# Mutations in an antibody Fv against a Chlorobaculum KTSC domain-containing protein

Target, a KTSC domain-containing protein from Chlorobaculum: MIPYKNIHRLSSILAYELGDESIRIEFVSGAVREYTYANVGRDHVEAMKKCATKGKGLGSYVMKNERHFIALREMRAAQKNT

Starting Fv (heavy chain H:, light chain L:, each numbered sequentially; unprefixed residues are the target's): VH: DVQLQESGPSLVKPSQTLSLTCSVTGDSISEGEWSWIRKFPGNRLEYMGFVNFAGDTDYNPSLKSRISITRDTSKNQYYLDLNSVTTEDTATYYCANNDTGYWGQGTLVTVSA VL: DIVLTQSPATLSVTPGNSVSLSCRASQSVGLLLHWYQQKSHESPRLLIKYASIRASGIPSRFSGSGSGTDFTLSINSVETEDFGMYFCQQLNSLPATFGGGTKLEIK

Structure prediction before any mutation:
């Protein structure tokens, strides 16, 4: 994983790893999250990649959008079970 | 099964700090978003804030200067501190995970001289 | 803050009939809306998550619809156990505000 620069020193993000259609994020808490085109959509993944490489805004982006990401995963799970 | 249980004092004097504990079983607070919500007399619900899987917090702006939400992942507990309480803070306090919809039983806290 | 307006405030129904409860948001919340039931002396119980997904263990007579600003909870063939308070909650923006509730009572 690549260390997150954390330019504002306010983020709980330690590091990230960029895939072709994904981003993995490691947090200070020890949590690891993977966001893919399949689970949150291309626009979100690419926006997070931009924040990650800039070293700012990634933590805020995740916190603001995590409820939306969960909603997307829940809706896909419900469709598979119908 | 996920269970949440609030604990703490039922009576707090004005100007003191209200401190509550949420004990979680059946799920790890290292995952998800863990919130405090209160219900006033008259059935009004107010979302107070959360601590999430990353350890980040976000608070209702109406409470921002008085509220602190913390956690201890080794105990699987998270906490509410509400400073400088008044009688308007009398309510039933719930801990909850909003994405799974599990709530605690609630604990009535009365603020009275 | 996003304001959720629930209507009607009170809804009287004879068991066996069907009802619809409204929740309207002051701005779009997409699909990030939950419905809760709260009976006297109990904590809220999640009925519908993300506008339309029934929570585990919830009877099929409960359903949700809508998106954006206009949401409906439908209860087909109301049973006596369904009487109580119903709240909507939006999760789009903090604070994750609640509606004022609809009381469902026996006619």
């Amino acid at each position: 994983m690549i260390p997150y620069k954390n330019i504002h020193r306010l983020s709980s993000i330690l590091a990230y790893e960029l895939g072709d259609e994904s981003i993995r994020i490691e947090f200070v808490s020890g949590a690891v999250r993977e966001y893919t085109y399949a689970n949150v959509g291309r626009d979100h993944v690419e926006a997070m990649k931009k924040c990650a490489t800039k070293g700012k805004g990634l933590g805020s982006y995740v916190m603001k959008n995590e409820r939306h990401f969960i909603a997307l995963r829940e809706m896909r799970a419900a469709q598979k079970n119908t | 099964d996920v269970q949440l249980q609030e604990s703490g004092p039922s009576l707090v004097k004005p100007s003191q700090t209200l401190s509550l504990t949420c004990s979680v079983t059946g799920d790890s607070i290292s995952e998800g978003e863990w919130s405090w919500i209160r219900k006033f007399p008259g059935n009004r619900l107010e979302y107070m804030g959360f601590v999430n899987f990353a350890g980040d917090t976000d608070y209702n702006p109406s409470l921002k200067s008085r509220i602190s939400i913390t956690r201890d992942t080794s105990k699987n507990q998270y906490y509410l501190d509400l400073n400088s309480v008044t009688t308007e803070d009398t309510a039933t306090y719930y801990c909850a995970n909003n994405d799974t919809g599990y709530w605690g039983q609630g604990t009535l806290v009365t603020v009275s001289a | 803050d996003i304001v959720l307006t629930q209507s009607p405030a009170t809804l009287s129904v004879t068991p066996g009939n069907s009802v619809s409860l409204s929740c309207r948001a002051s701005q779009s919340v997409g699909l990030l809306l939950h419905w809760y039931q709260q009976k006297s002396h109990e904590s809220p119980r999640l009925l519908i998550k993300y506008a339309s997904i029934r929570a585990s263990g919830i009877p099929s007579r409960f359903s949700g619809s809508g998106s954006g600003t206009d949401f409906t909870l439908s209860i087909n063939s109301v049973e006596t156990e369904d009487f109580g308070m119903y709240f909507c909650q939006q999760l789009n923006s903090l604070p994750a505000t609640f509606g004022g509730g609809t009381k469902l009572e026996i006619k």

All structures and outcomes were computed by prediction, not measured in an assay.

## 1. H:Glu33Gln and H:Ala54Ser

H:Glu33 in CDR-H1 formed a salt bridge with Arg67, and H:Ala54 in CDR-H2 packed against Phe27. The mutant's predicted affinity fell below that of the starting design, which was kept. H:Ser54 still met Phe27, but H:Gln33 hydrogen-bonded to Glu66 instead of pairing with Arg67, and L:Leu32 lost Ala71. The missing charge pair may explain the decline, although neither mutation was tested alone.

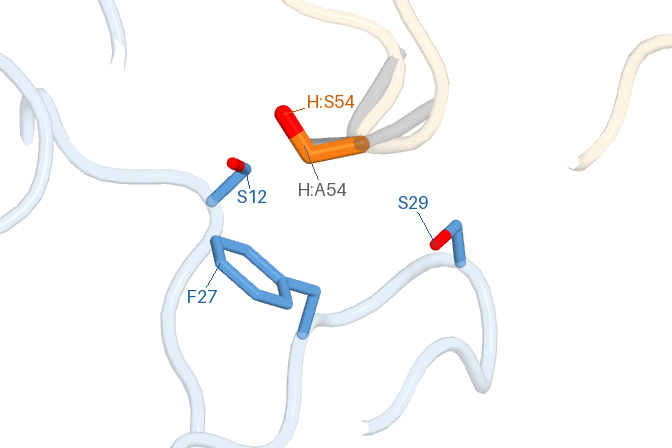
H:Ala54Ser near Ser12, Phe27 and Ser29, with the old side chain gray, the new one orange and target residues blue. Only one of the repeated predictions is pictured each time, with dashes for its possible hydrogen bonds; the text follows the consensus of the predictions, so the two can differ.

## 2. L:Lys49Arg and L:Tyr50Asp

Framework residue L:Lys49 formed a salt bridge with Glu74, while L:Tyr50 in CDR-L2 lay against Ile70, Ala71 and Glu74. The computed verdict was greatly reduced binding, and the pair was discarded. No reliable pose emerged. Arginine preserves the positive charge, so the likelier cause was placing aspartate against a partly nonpolar helix face beside the acidic Glu74.

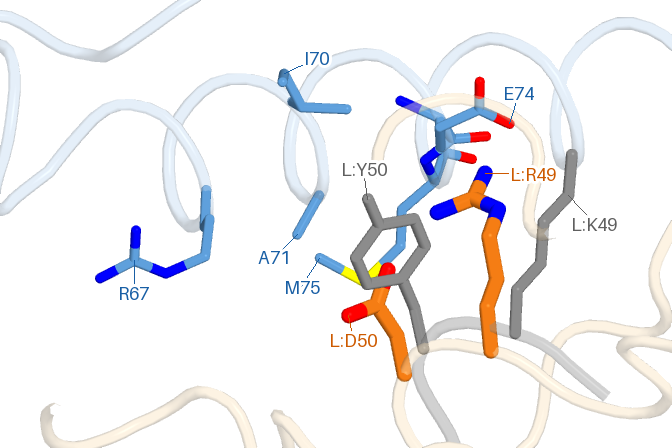
L:Tyr50Asp and L:Lys49Arg, overlaid on the earlier pose near Ile70, Ala71 and Glu74.

## 3. H:Phe53Gly

H:Phe53 in CDR-H2 packed against Phe27, Arg33 and Glu66, and its backbone hydrogen-bonded to Ser29. The prediction called for much weaker binding, so phenylalanine stayed. The mutant could not be placed confidently on the target. Glycine presumably emptied a site between the target's strands and helix, and may also have loosened the loop.

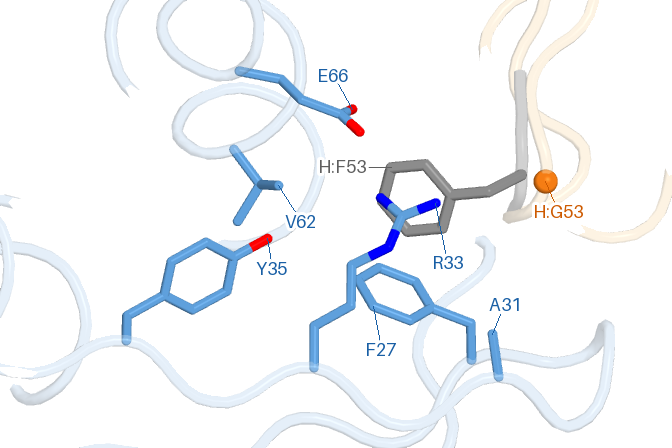
H:Phe53Gly beside Phe27, Arg33 and Glu66.

## 4. L:Tyr50Arg and L:Leu91Val

L:Tyr50 covered Ile70, Ala71 and Glu74; L:Leu91 in CDR-L3 engaged Arg67 through packing and a backbone hydrogen bond. Modelled affinity sank far below the best design so far, and neither mutation was kept. The pose was too uncertain to assign contacts. A charge at L:50 may suit this surface poorly, or the shorter valine may have supported Arg67 less well.

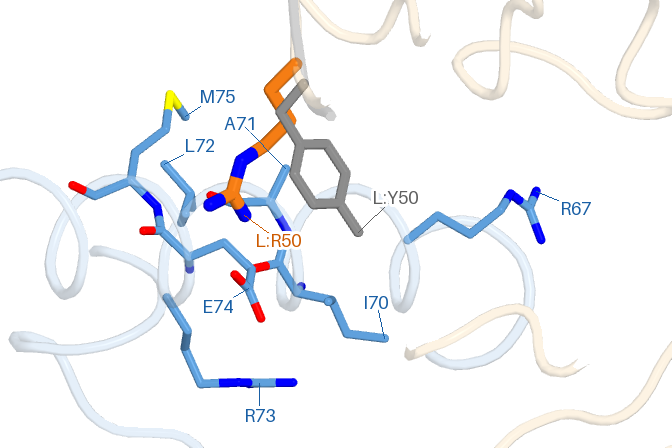
L:Tyr50Arg, overlaid on the earlier pose near Ile70, Ala71 and Glu74.

## 5. H:Phe50Leu

H:Phe50 in CDR-H2 rested against Met63. The predicted verdict was improved binding, making this mutant the best design so far. Leucine retained the Met63 contact. H:Glu33 now also packed against Glu66, L:Tyr50 reached Met75, and L:Asn92 gained a backbone hydrogen bond to His68, while those from H:Phe53 to Ser29 and L:Leu91 to Arg67 disappeared. The smaller hydrophobic side chain may have let both chains settle more favorably.

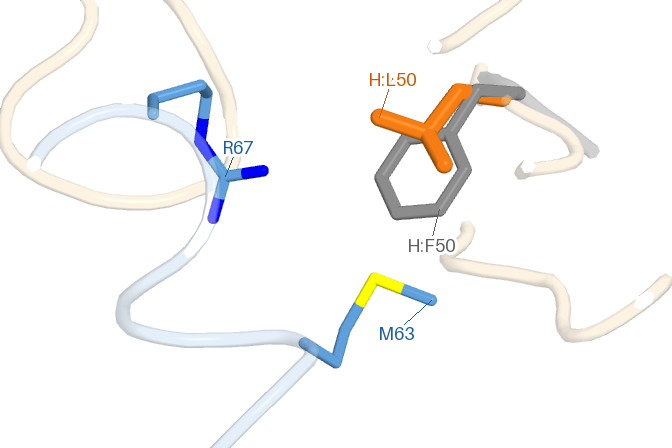
H:Phe50Leu beside Met63 and Arg67.

## 6. H:Ala54Gly and L:Leu94Phe

H:Ala54 touched Phe27, and L:Leu94 in CDR-L3 packed against Met63 and Arg67. The model called binding much weaker, and the mutant was dropped. H:Gly54 exchanged Phe27 packing for a backbone hydrogen bond to Ser12. L:Phe94 lost Met63 and only grazed Arg67, while L:Leu32 slipped from Arg67 and Ala71. Lost nonpolar packing at either mutated site could account for the result.

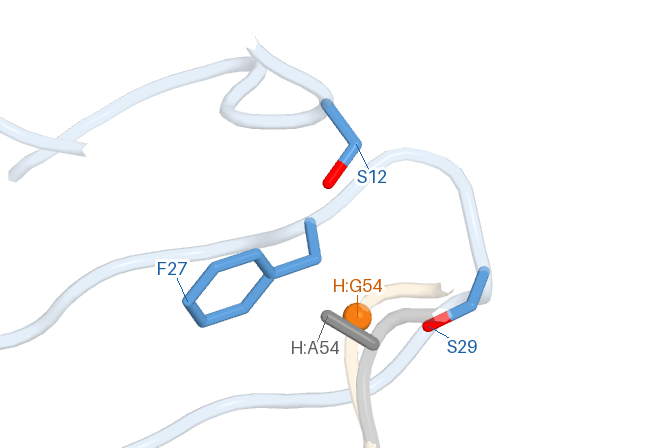
H:Ala54Gly near Ser12, Phe27 and Ser29.

## 7. H:Asn52Tyr and H:Phe53Gly

In CDR-H2, H:Asn52 brushed Met63, and H:Phe53 contacted Phe27, Arg33 and Glu66. Predicted affinity fell far below the best design so far, which was retained. No dependable pose was obtained. H:Phe53Gly had behaved similarly alone, so a neighboring aromatic ring apparently could not replace the missing one.

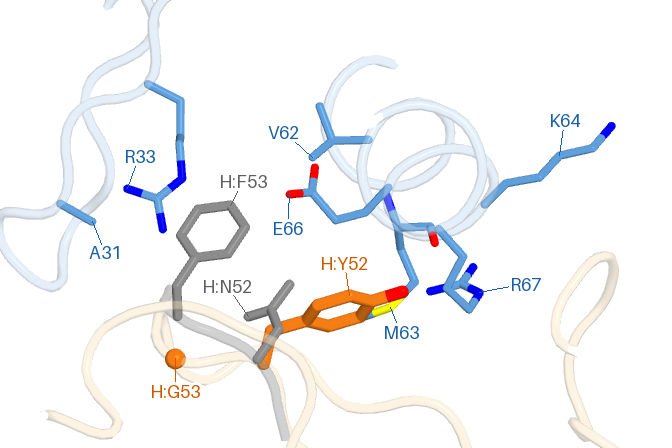
H:Phe53Gly and H:Asn52Tyr, overlaid on the earlier pose near Arg33, Met63 and Glu66.

## 8. H:Asp99Asn and L:Gly30Glu

H:Asp99 in CDR-H3 lightly touched Ile70, and L:Gly30 in CDR-L1 had no stable target contact. The computed verdict was improved binding, and both mutations were carried forward. H:Asn99 still only skimmed Ile70, L:Glu30 just reached His68, and L:Asn92 lost its backbone hydrogen bond to His68. These contacts did not explain the gain, though removing a charge beside the nonpolar Ile70 may have helped.

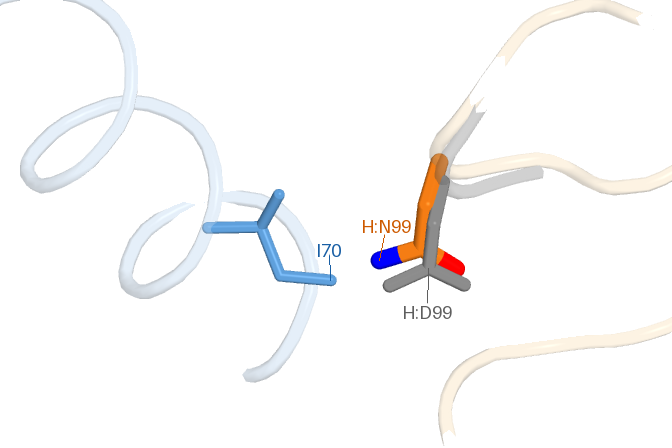
H:Asp99Asn beside Ile70.

## 9. H:Ala54His and L:Tyr50Val

H:Ala54 packed against Phe27 and made a backbone hydrogen bond to Ser29; L:Tyr50 covered Ala71, Glu74 and Met75. The prediction indicated essentially unchanged binding, so the pair was not adopted. H:His54 kept Phe27 and hydrogen-bonded to Ser12 instead of Ser29, while L:Val50 preserved the tyrosine's contacts. An aromatic ring therefore seemed dispensable at L:50.

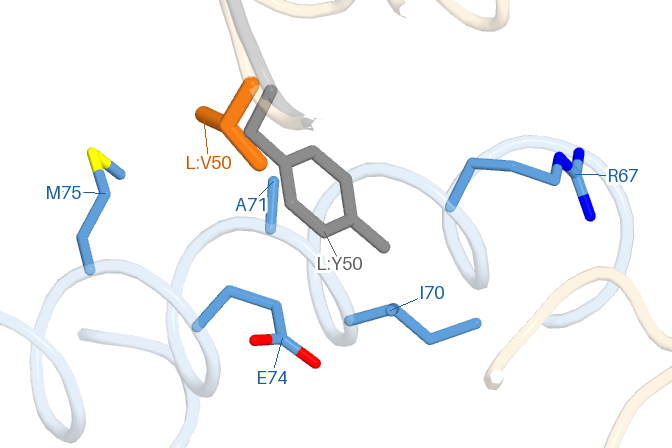
L:Tyr50Val beside Ala71, Glu74 and Met75.

## 10. L:Leu32Ala

L:Leu32 in CDR-L1 nestled against Arg67, His68 and Ala71. Modelled affinity dropped far below the best design so far, and leucine was kept. Alanine made no lasting target contact, and small shifts elsewhere did not compensate. A methyl group was probably too short to reach this stretch of helix.

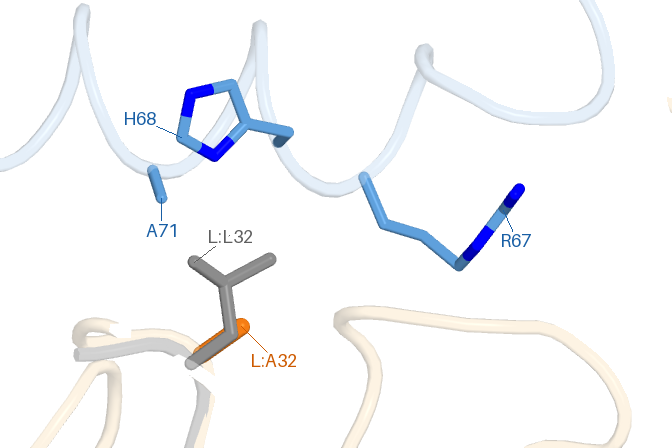
L:Leu32Ala beside Arg67, His68 and Ala71.

## 11. L:Leu31Gln and L:Tyr50Ile

L:Leu31 in CDR-L1 packed against Met75, and L:Tyr50 against Ala71, Glu74 and Met75. The predicted verdict was about equal binding, and neither mutation was retained. L:Ile50 maintained the same contacts, as valine had, whereas L:Gln31 only brushed Met75. Close packing from L:31 thus appeared to contribute little.

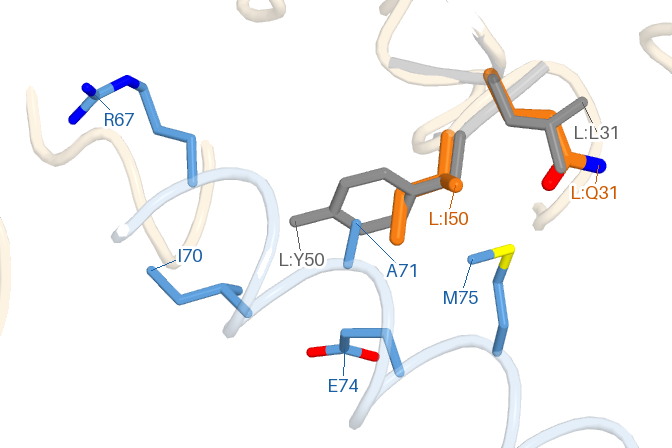
L:Tyr50Ile and L:Leu31Gln near Ala71, Glu74 and Met75.

## 12. L:Tyr50His and L:Ile53Val

In CDR-L2, L:Tyr50 met Ala71, Glu74 and Met75, while L:Ile53 met Met75 and Ala78. The model called binding roughly unchanged, and the best design so far stood. L:His50 kept Ala71 and Glu74 but lost Met75, L:Val53 made no steady contact, and L:Leu91 regained its backbone hydrogen bond to Arg67. Packing around Met75 and Ala78 was probably peripheral.

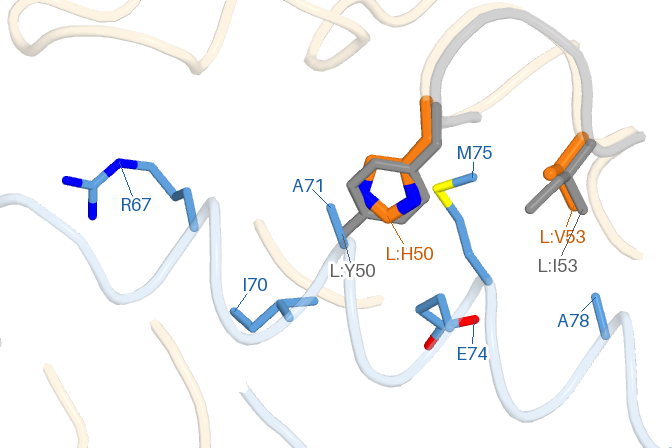
L:Tyr50His and L:Ile53Val near Ala71, Glu74, Met75 and Ala78.

## 13. H:Gly32Pro and H:Phe53Leu

H:Gly32 in CDR-H1 grazed Arg33, and H:Phe53 packed against Phe27, Ala31, Arg33 and Glu66. Predicted affinity stayed about level with the best design so far, and the pair was set aside. H:Leu53 retained all but Glu66, which H:Pro32 now contacted along with Arg33. New backbone hydrogen bonds joined H:Ser30 to Arg33 and H:Ala54 to Ser12, while the H:Glu31–Arg33 salt bridge and H:Asp56–Ser12 hydrogen bond were lost. Leucine, unlike glycine, apparently filled the site adequately, at least alongside proline.

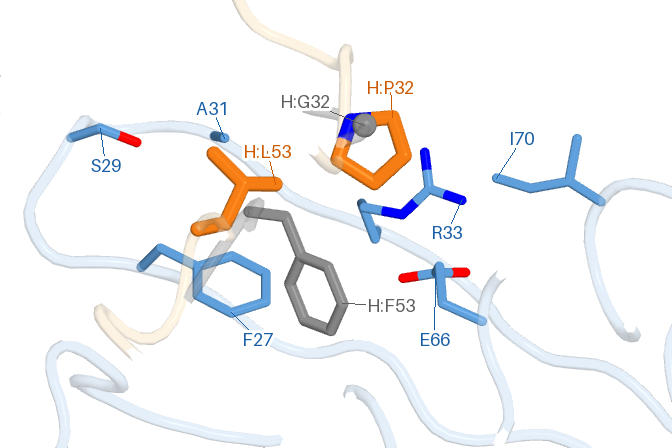
H:Phe53Leu and H:Gly32Pro near Phe27, Ala31, Arg33 and Glu66, with the earlier binder overlaid on the new pose.

## 14. L:Tyr50Met and L:Leu94Phe

L:Tyr50 contacted Ala71, Glu74 and Met75, and L:Leu94 contacted Met63 and Arg67. The computed verdict was sharply reduced binding, so both mutations were rejected. L:Met50 retained only Ala71, while L:Phe94 again lost Met63 and scarcely reached Arg67. Both mutants containing L:Leu94Phe fared badly, suggesting that the rigid ring fitted poorly, although it was never tested alone.

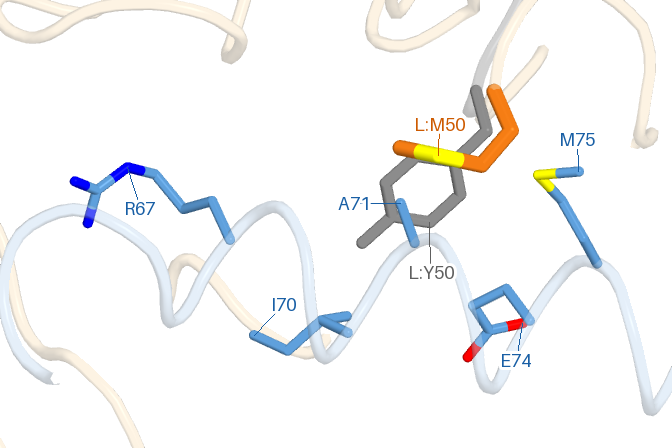
L:Tyr50Met beside Ala71, Glu74 and Met75.

## 15. L:Ile53Met and L:Ala55Met

In CDR-L2, L:Ile53 packed against Met75 and Ala78, whereas L:Ala55 had no persistent target contact. The prediction called for stronger binding, and both mutations were kept. L:Met53 only skimmed Glu74, Met75 and Ala78, and L:Met55 made no steady contact. The contacts offered no explanation for the gain, and neither mutation could be credited individually.

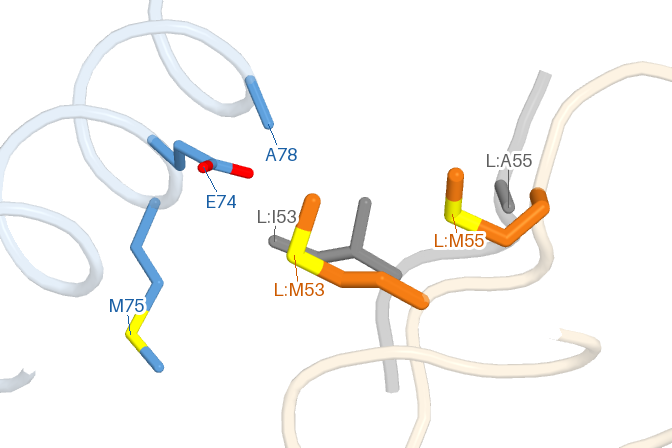
L:Ile53Met and L:Ala55Met near Glu74, Met75 and Ala78.

## Final design and target preferences

The best design overall carried H:Phe50Leu, H:Asp99Asn, L:Gly30Glu, L:Ile53Met and L:Ala55Met. Its interface was modelled with confidence, and its predicted binding was far better than at the start.

Final sequence: VH: DVQLQESGPSLVKPSQTLSLTCSVTGDSISEGEWSWIRKFPGNRLEYMGLVNFAGDTDYNPSLKSRISITRDTSKNQYYLDLNSVTTEDTATYYCANNNTGYWGQGTLVTVSA VL: DIVLTQSPATLSVTPGNSVSLSCRASQSVELLLHWYQQKSHESPRLLIKYASMRMSGIPSRFSGSGSGTDFTLSINSVETEDFGMYFCQQLNSLPATFGGGTKLEIK

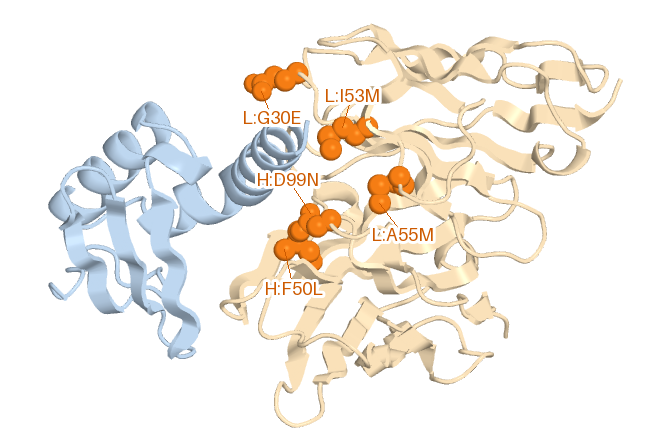
The final complex, with the target pale blue, the binder pale orange and side chains differing from the start shown as orange spheres.

The predictions favored a substantial hydrophobic side chain at H:53, against Phe27, Ala31 and Arg33, and leucine at L:32, against Arg67, His68 and Ala71. Around Met63, they favored leucine over phenylalanine at H:50 and, less certainly, at L:94. An acidic H:33 paired with Arg67 also appeared useful. The final model retained salt bridges from H:Glu31 to Arg33 and L:Lys49 to Glu74, and hydrogen bonds from H:Asp56 to Ser12 and L:Asn92 to His68, though none was tested in isolation.

At L:50, over Ala71 and Glu74, mutants with valine, isoleucine or histidine matched tyrosine in predicted binding, and packing from L:31 and L:53 seemed less critical. The clearest changes to avoid were glycine at H:53 and alanine at L:32. On the weaker evidence of paired mutations, the predictions also disfavored phenylalanine at L:94, glycine at H:54, and aspartate, arginine or possibly methionine at L:50.